# Editing a minibinder against zinc finger protein RP-8

The target was zinc finger protein RP-8, isoform A, from Cyclorrhapha.

Target sequence: MEIDLGFAEKSDNGAWLSNRYFPSKLGGQPAWLELEALPPTSQLQCSKCRAPKSFLAQLYAPFEDEYNFHRSIYVFLCRNSDCQEAQNASNFTVLRSQLPRKNKFFSEEEPSDVGQPLPAVPCLKKLCAACGCHAPHACSKCKAIHYCSPEHQRAHWPQHKPNCGAPEVATEKPLTQIVFPEFEIVMDSNPVESGEEDKDDEARLAEFQELESSGKTGDLSNVSEAEMDKYFGNSAAADDKTFRQFKKQTAAEPDQIVRYKRGGQPLWITNTVKTVEDQLNKLPNCIACGGERQFEFQIMPQALTLLEDENLDWGVLAVYTCAKSCPIDGYVEELLIKQDIVAEDQS

Starting minibinder: MEMVAKNEKEVRKFLRQYRGWHIMYYLFEKFLSFLRHLGLRFDDEGSEMRVRVDDNRVYFFYTNGRRTIVLIYDRDEDRVFWRRFDNDDR

Here is the predicted structure of the unmutated complex.
Amino acid sequence: MEIDLGFAEKSDNGAWLSNRYFPSKLGGQPAWLELEALPPTSQLQCSKCRAPKSFLAQLYAPFEDEYNFHRSIYVFLCRNSDCQEAQNASNFTVLRSQLPRKNKFFSEEEPSDVGQPLPAVPCLKKLCAACGCHAPHACSKCKAIHYCSPEHQRAHWPQHKPNCGAPEVATEKPLTQIVFPEFEIVMDSNPVESGEEDKDDEARLAEFQELESSGKTGDLSNVSEAEMDKYFGNSAAADDKTFRQFKKQTAAEPDQIVRYKRGGQPLWITNTVKTVEDQLNKLPNCIACGGERQFEFQIMPQALTLLEDENLDWGVLAVYTCAKSCPIDGYVEELLIKQDIVAEDQS
Amino acid sequence: MEMVAKNEKEVRKFLRQYRGWHIMYYLFEKFLSFLRHLGLRFDDEGSEMRVRVDDNRVYFFYTNGRRTIVLIYDRDEDRVFWRRFDNDDR
Repeated sequence: MEIDLGFAEKSDNGAWLSNRYFPSKLGGQPAWLELEALPPTSQLQCSKCRAPKSFLAQLYAPFEDEYNFHRSIYVFLCRNSDCQEAQNASNFTVLRSQLPRKNKFFSEEEPSDVGQPLPAVPCLKKLCAACGCHAPHACSKCKAIHYCSPEHQRAHWPQHKPNCGAPEVATEKPLTQIVFPEFEIVMDSNPVESGEEDKDDEARLAEFQELESSGKTGDLSNVSEAEMDKYFGNSAAADDKTFRQFKKQTAAEPDQIVRYKRGGQPLWITNTVKTVEDQLNKLPNCIACGGERQFEFQIMPQALTLLEDENLDWGVLAVYTCAKSCPIDGYVEELLIKQDIVAEDQS
Repeated sequence: MEMVAKNEKEVRKFLRQYRGWHIMYYLFEKFLSFLRHLGLRFDDEGSEMRVRVDDNRVYFFYTNGRRTIVLIYDRDEDRVFWRRFDNDDR
């Protein structure tokens, strides 16, 4: 079975990433699919610090049935470093939304992909001027601009203040500290398997011995050469096997930021620890239909270089969704399991 | 480029500017695990960790004033090396 790989591409014109074109994208503001029943602010609020979660990515992932003709998966996270826990995804929210072919928001006809991009289809609810999420609160002074939260209102105030009460206020830009840099996620099939040759322990030992002979000897008398070689060679046996597989399967396309295969399995970067295994063994059922959930896609660690946020870290973000992709209205929560990059430490 | 590491977060920030940073960071975590096995921590008083990235290699240097241990990863050849030095000559 083929896997689809996603790559970040800088957009020449961000208007091509509006909801009208059903984008897969990293960063910027969400391109909402369902335009009336937007996620309420409480659904996108961090349970730990209560700040609004930031939009990370969305994937357009339709299939041929009546209620999945349009289908998008959205990923949000809390960016506060104090809310990030090892091997725990409680700071993330994943949402699924879908529409039938005939719906009240989008034409059945595919929009033209030449010339100038068409304007976004407007939401039936107010959007936050800072982040693009549902915004129930208006600026009390001018009442012309809306925010999802007091935090975003305060953060946006220096930009808004000079224009408050002016007729031009509607064109204010998103805050860079709130939204991530915007990229299209371009999906492609990868039938080619790259094979970099795995090194054995003897080759690693020979490399270490050559390097040692070329330099001064340090005082490591309480640690034998065999123990040192075993640790670097053998301590990686379990983690190296999973990590070698990760390198091997990503080597042909090292810049992939997404791997998509609905019903497949994640490509873990290292062995899963017990905390992650427990989450996988206790995967909650779909909240809408009660059915099982299954793996759909993962966000790769390569994506982190694009976010311009030094506080974020992950090895793999594995997204799980309703196996039936059952009929829903609006936006329904799905699941994410986070694996951090950790070398195994048994001592 | 080269940095003196005060903590793991600083090393992640430094490495993240390079293509393949996650591989280099995994090896950094492995190097830290090795040092802990030896009873060494780079945040101990008198200890220092340096991280250097050249064209095709990343270097992790640990020293405690008497001993220096270096882990070297060659990105082009996908090869890991280590070295040890006697720092008493400085």

All structures and binding effects here are computed estimates that only experiments could confirm.

## The binder's second helix

Round 1 made two edits to the starting binder, F34I and E77D. F34, in the second helix, lay against target M228, Y231 and F232, while the loop residue E77 grazed target K199. The pair was predicted to impair binding. The variant could not be placed reliably on the target, perhaps because isoleucine covers an aromatic patch less well than a ring does. The starting design remained the template, the best design so far and the basis for the next edits.

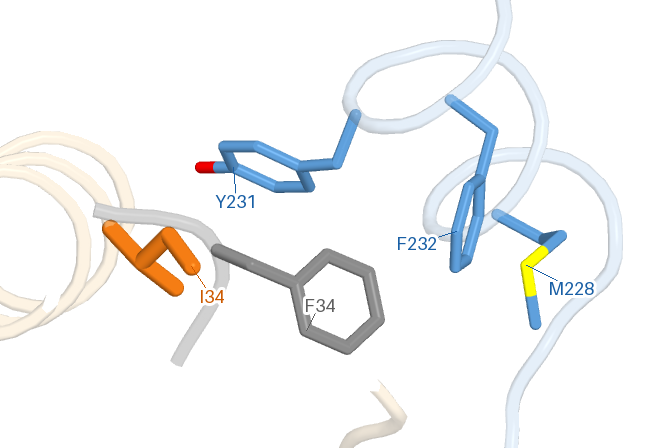
F34I beside target M228, Y231 and F232, with the old side chain gray, the new one orange and target residues blue. These views use one predicted model apiece and draw its polar contacts as dashes; the discussion ignores those that don't recur across predictions.

Round 2 combined H22P with E77R, at the same loop position. Binder H22 nestled among target F246, I269, P301 and Q302. This variant was inferior to the template by the score, and its binding geometry was uncertain. Proline was the likelier culprit, since it removed a well-packed ring.

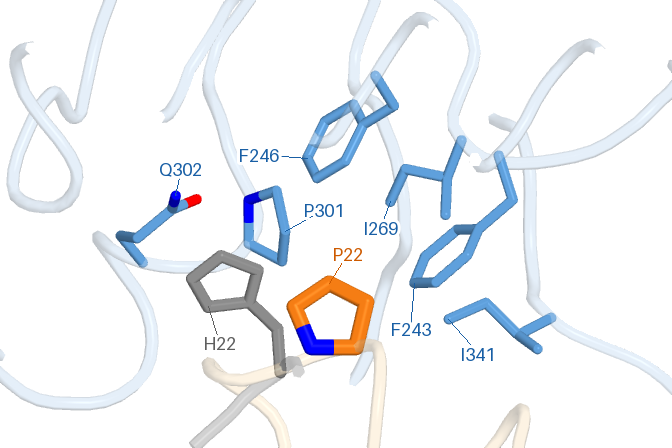
H22P among target F246, I269, P301 and Q302.

Round 3 tried Y25R alone, replacing a second-helix tyrosine that rested on target I341. The edit was predicted to improve binding greatly, and the variant became the template. Arginine kept the I341 contact and added a salt bridge to target D313. The binder shifted, and its K9 lost a hydrogen bond to target N311, its R16 a salt bridge to target D313, and its W21 a contact with target T305. Arginine probably suited the site because its hydrocarbon stem could lie on isoleucine while its charged tip reached the aspartate.

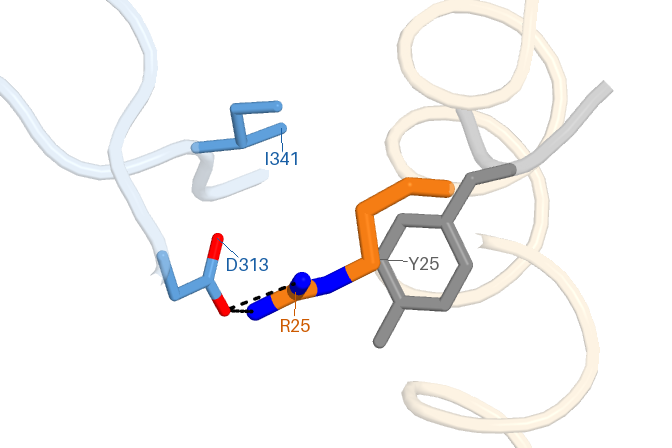
Y25R with target D313 and I341.

Round 4 tested H22P by itself, with the histidine still surrounded by target F246, I269, P301 and Q302. It was predicted to be strongly deleterious, and no dependable complex emerged. Here proline alone was responsible. Besides giving up the ring's packing, it restricts the backbone and lacks an amide hydrogen, so it may have distorted this part of the helix.

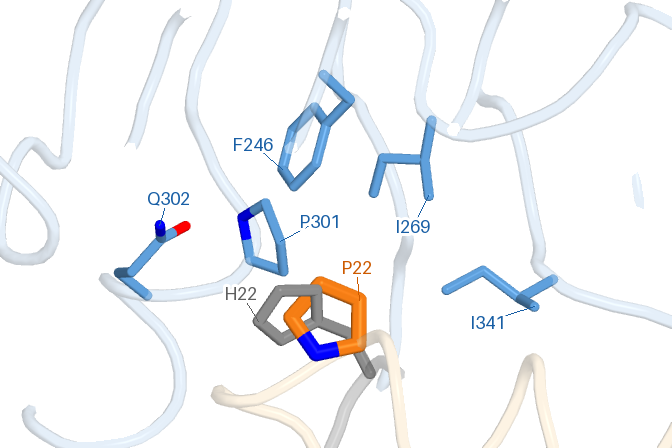
H22P near target F246, I269, P301, Q302 and I341.

## The fifth strand and the two helices

Round 5 introduced R84I and F85Y in the binder's fifth strand. In the template, R84 leaned on target M228, and F85 only brushed target S214 and L220. Together the edits were predicted to stabilize the complex, and both were carried forward. In the adjusted pose, I84 still met target M228, while Y85 had no lasting partner. A compact hydrophobic side chain plausibly suits methionine better than a charged one, though neither edit was tested alone.

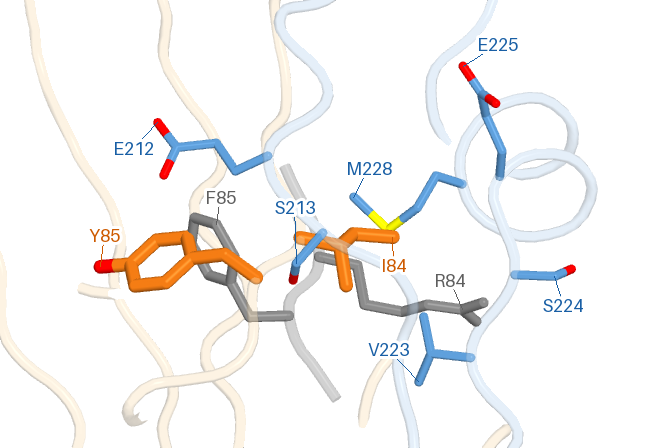
R84I and F85Y near target V223, E225 and M228, with the old binder laid onto the new pose.

Round 6 paired Y26W with R83K. Binder Y26, in the second helix, hydrogen-bonded to target D240 and touched target F243, T270 and A343; binder R83 just reached target E212. The pair was expected to hurt. W26 pressed against target D240, F243 and I341 without the hydrogen bond, and K83 made no consistent contact. The site may need tyrosine's hydroxyl more than a larger ring.

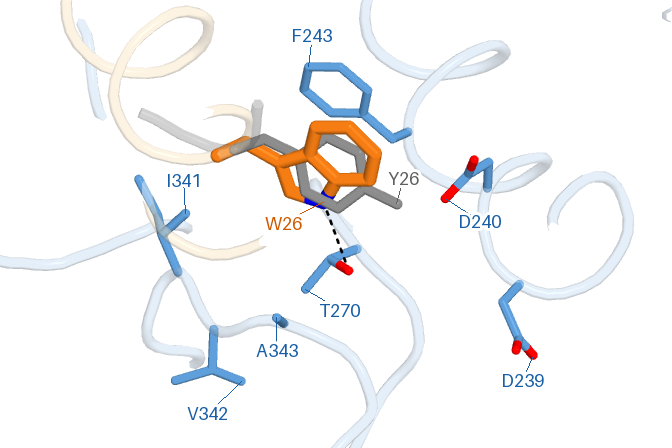
Y26W amid target D240, F243, T270, I341 and A343.

Round 7 brought R16W and Y85H. R16, in the binder's first helix, lay along target L304 and hydrogen-bonded to the backbone of target D309 and L312, whereas Y85 had no steady contact. The variant was far inferior by the score and had no trustworthy placement. Tryptophan probably could not replace arginine's ability to donate hydrogen bonds to several backbone carbonyls at once.

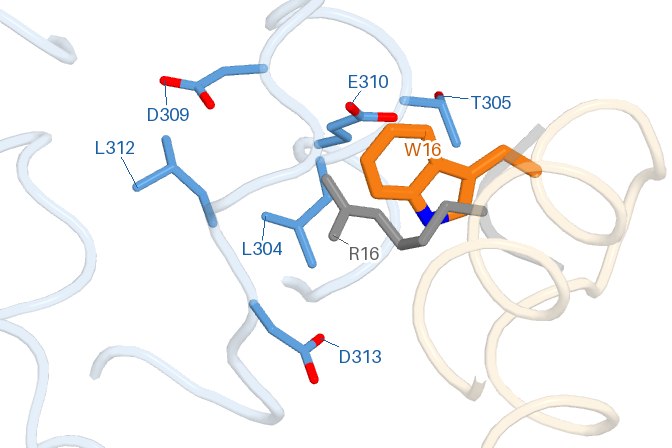
R16W alongside target L304, D309 and L312.

Round 8 made F34L and R66E. Binder F34 spanned target E227, M228, Y231 and F232, while R66 sat in a loop with no regular partner. The edits were predicted to destabilize the complex. L34 retained only target Y231 and F232, and E66 stayed unengaged. As the binder moved, its R79 met target L211 and its R16 lost the bond to target D309. As in round 1, a smaller aliphatic residue seemed a poor substitute for phenylalanine, although each time a second edit came with it.

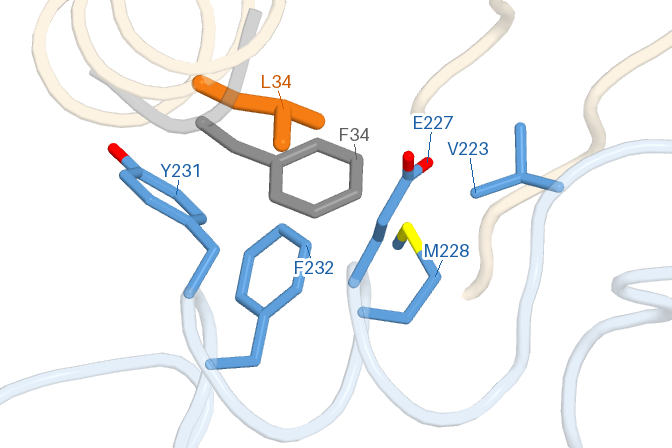
F34L facing target E227, M228, Y231 and F232.

Round 9 changed the fifth strand with R79L and R83Y. R79 had no persistent contact in the template, and R83 skimmed target E212. This combination was predicted to impair binding. Yet L79 reached target L211, and Y83 lay against target T217 and hydrogen-bonded to its backbone. The pose also changed: binder R16 traded its bond to target D309 for a salt bridge with D313, binder Y85 met target N222, and binder L38 left target V223. The new contacts may have come at the cost of a better overall fit.

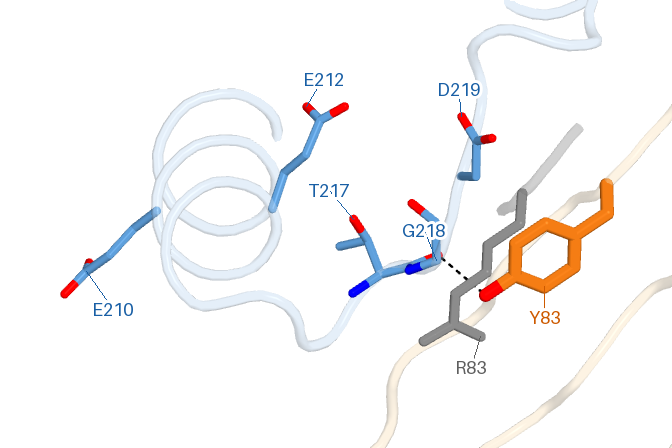
R83Y next to target E212, T217 and G218.

## Charged side chains around the interface

Round 10 combined R16V with R66Y, replacing the arginine bonded to the backbone of target D309 and L312 and the unengaged loop arginine. The pair was expected to hurt badly. V16 still touched target L304, Y66 found no partner, and a shift took binder L38 off target V223. Valine's side chain cannot form hydrogen bonds, which suggested that hydrophobic contact alone was insufficient at position 16.

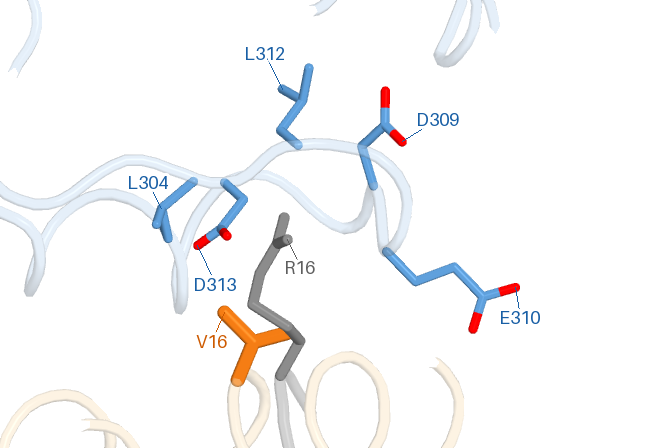
R16V with target L304, D309 and L312.

Round 11 tested R67T in the fourth strand, where arginine rested on target L220 and hydrogen-bonded to its backbone. The edit was predicted to be roughly neutral, so the template stayed as it was. Threonine kept the packing without the bond, and binder W21 regained target T305 as the pose shifted. Either that bond mattered little or the gain offset it.

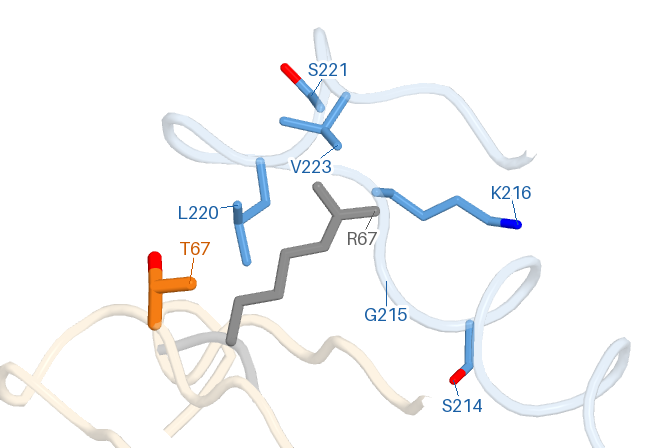
R67T near target L220, S221 and V223.

Round 12 placed K13F and R16D in the first helix. K13 had formed a salt bridge with target E310, next to the stretch of target backbone held by R16. The result was predicted to be highly deleterious, and no credible bound arrangement was found. Removing two positive charges and adding a negative one probably clashed with the acidic target loop containing D309, E310 and D313.

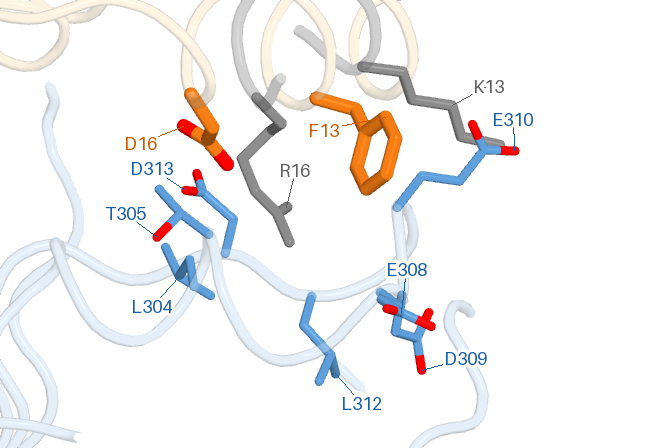
R16D and K13F opposite target L304, D309, E310 and D313.

Round 13 made the single edit D78Q, at a fifth-strand aspartate that formed a salt bridge with target K247. It was predicted to destabilize the complex severely. Glutamine made only glancing contact with target K247 and A251, and the repositioned binder lost the contact between its L38 and target V223. A neutral amide apparently could not stand in for a negative charge.

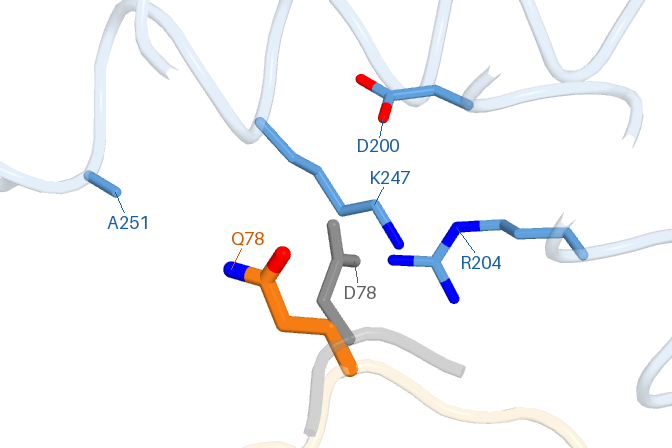
D78Q beside target K247 and A251.

Round 14 joined R16Y to I23M. Binder R16 held the backbone of target D309 and L312, and binder I23, in the second helix, fitted against target F243 and K247. By the score, the variant was far inferior, and its position on the target was unresolved. Losing arginine's hydrogen bonds was again a plausible cause, though the more flexible methionine may have contributed.

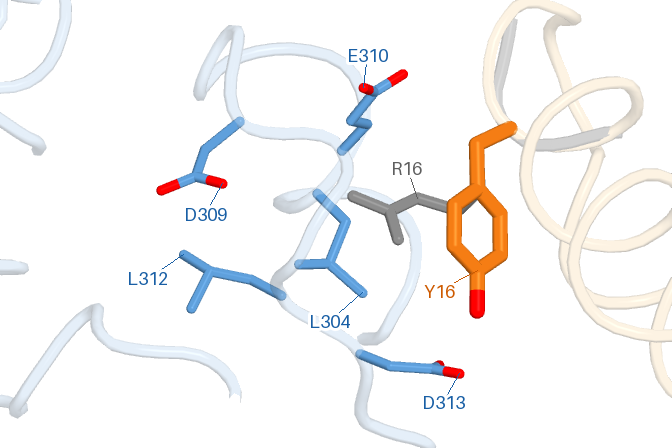
R16Y near target L304, D309 and L312, with the variant laid onto the earlier design's pose.

Round 15 reversed a charge in the second helix with E29K. The glutamate had only lightly touched target I341 and A343. The edit was predicted to impair binding sharply, and it left no reliable model of the complex. Those faint contacts did not explain so large an effect.

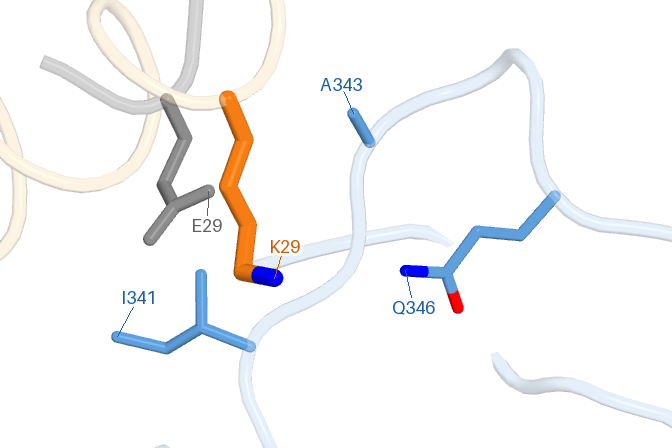
E29K with target I341, A343 and Q346.

## Helix and strand positions together

Round 16 combined L27Y in the second helix with R79K in the fifth strand. Neither old residue had a stable contact with the target. The pair was predicted to be beneficial, and both edits entered the template. Y27 hydrogen-bonded to target D239 and K247 and set its ring against target D239 and F243. K79 merely grazed target N234, while binder S33 gained a hydrogen bond to target Y231. Tyrosine's longer reach and polar tip offered the likeliest explanation, but the two edits were not separated.

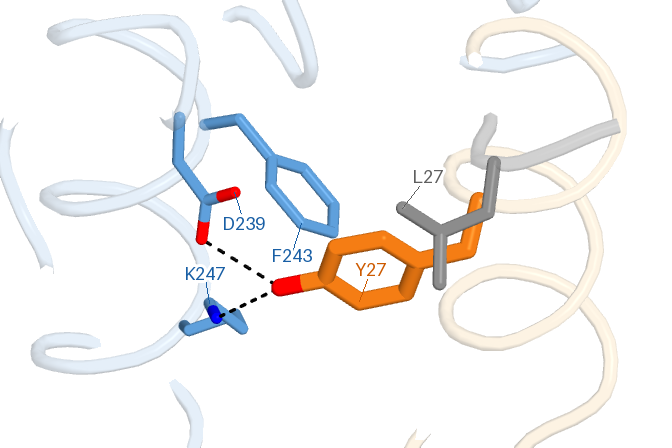
L27Y among target D239, F243 and K247.

Round 17 tried R16W with V80I. Binder R16 now lay on target L304 and bonded to the backbone of L304 and L312, while V80, in the fifth strand, brushed target F232. The edits were expected to hurt considerably. W16 settled against target T305, D309 and E310 without those bonds, and I80 made no steady contact. In the shifted pose, binder K9 reached target E310 and N311, binder W21 exchanged target I341 for T305, and binder H22 lost target I269. Extra packing seemingly did not repay the loss of arginine's hydrogen bonds.

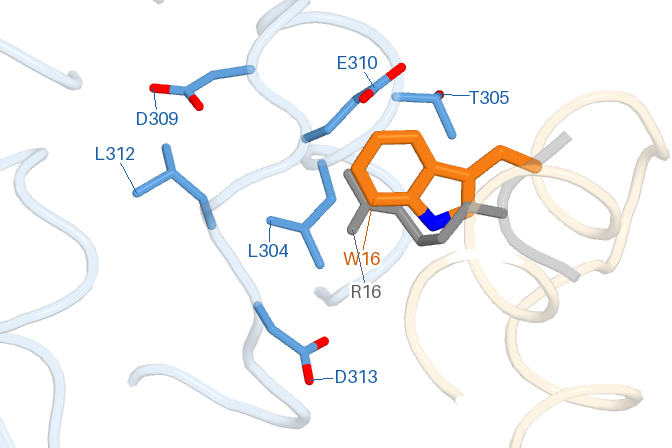
R16W beside target L304, T305, D309, E310 and L312.

## The whole interface

The best design came from round 16 and carried Y25R, L27Y, R79K, R84I and F85Y. It was far superior to the starting binder by the score, and its interface was predicted with confidence.

Final sequence: MEMVAKNEKEVRKFLRQYRGWHIMRYYFEKFLSFLRHLGLRFDDEGSEMRVRVDDNRVYFFYTNGRRTIVLIYDRDEDKVFWRIYDNDDR

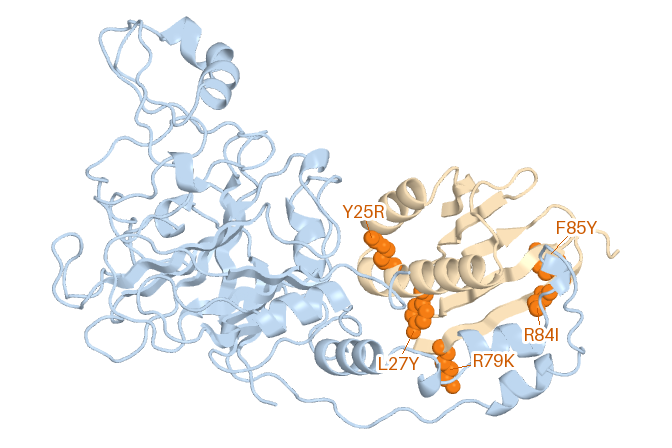
The final complex, with the target pale blue, the binder pale orange and side chains that differ from the start as orange spheres.

The predictions favored an interface built around the binder's second helix, with ring-bearing side chains on the target's hydrophobic patches. Binder H22 fitted among target F246, I269, P301 and Q302, and binder F34 covered target M228, Y231 and F232. Tyrosines at binder positions 26 and 27 combined packing on target F243 with hydrogen bonds to nearby residues. On the fifth strand, the preferred design placed hydrophobic W82 and I84 against target M228.

Around this core, the predictions favored well-placed charges: binder R25 for target D313, binder D78 for target K247, and binder R16 for the target backbone around L304 and L312. Every replacement of R16 fared far worse, although each came with another edit. Binder E29 was also worth keeping, for reasons the contacts left unclear.

By these predictions, a designer should avoid proline at binder position 22, lysine at 29 and loss of the charge at 78, and probably also any replacement of R16, tryptophan at 26 and smaller aliphatic residues at 34.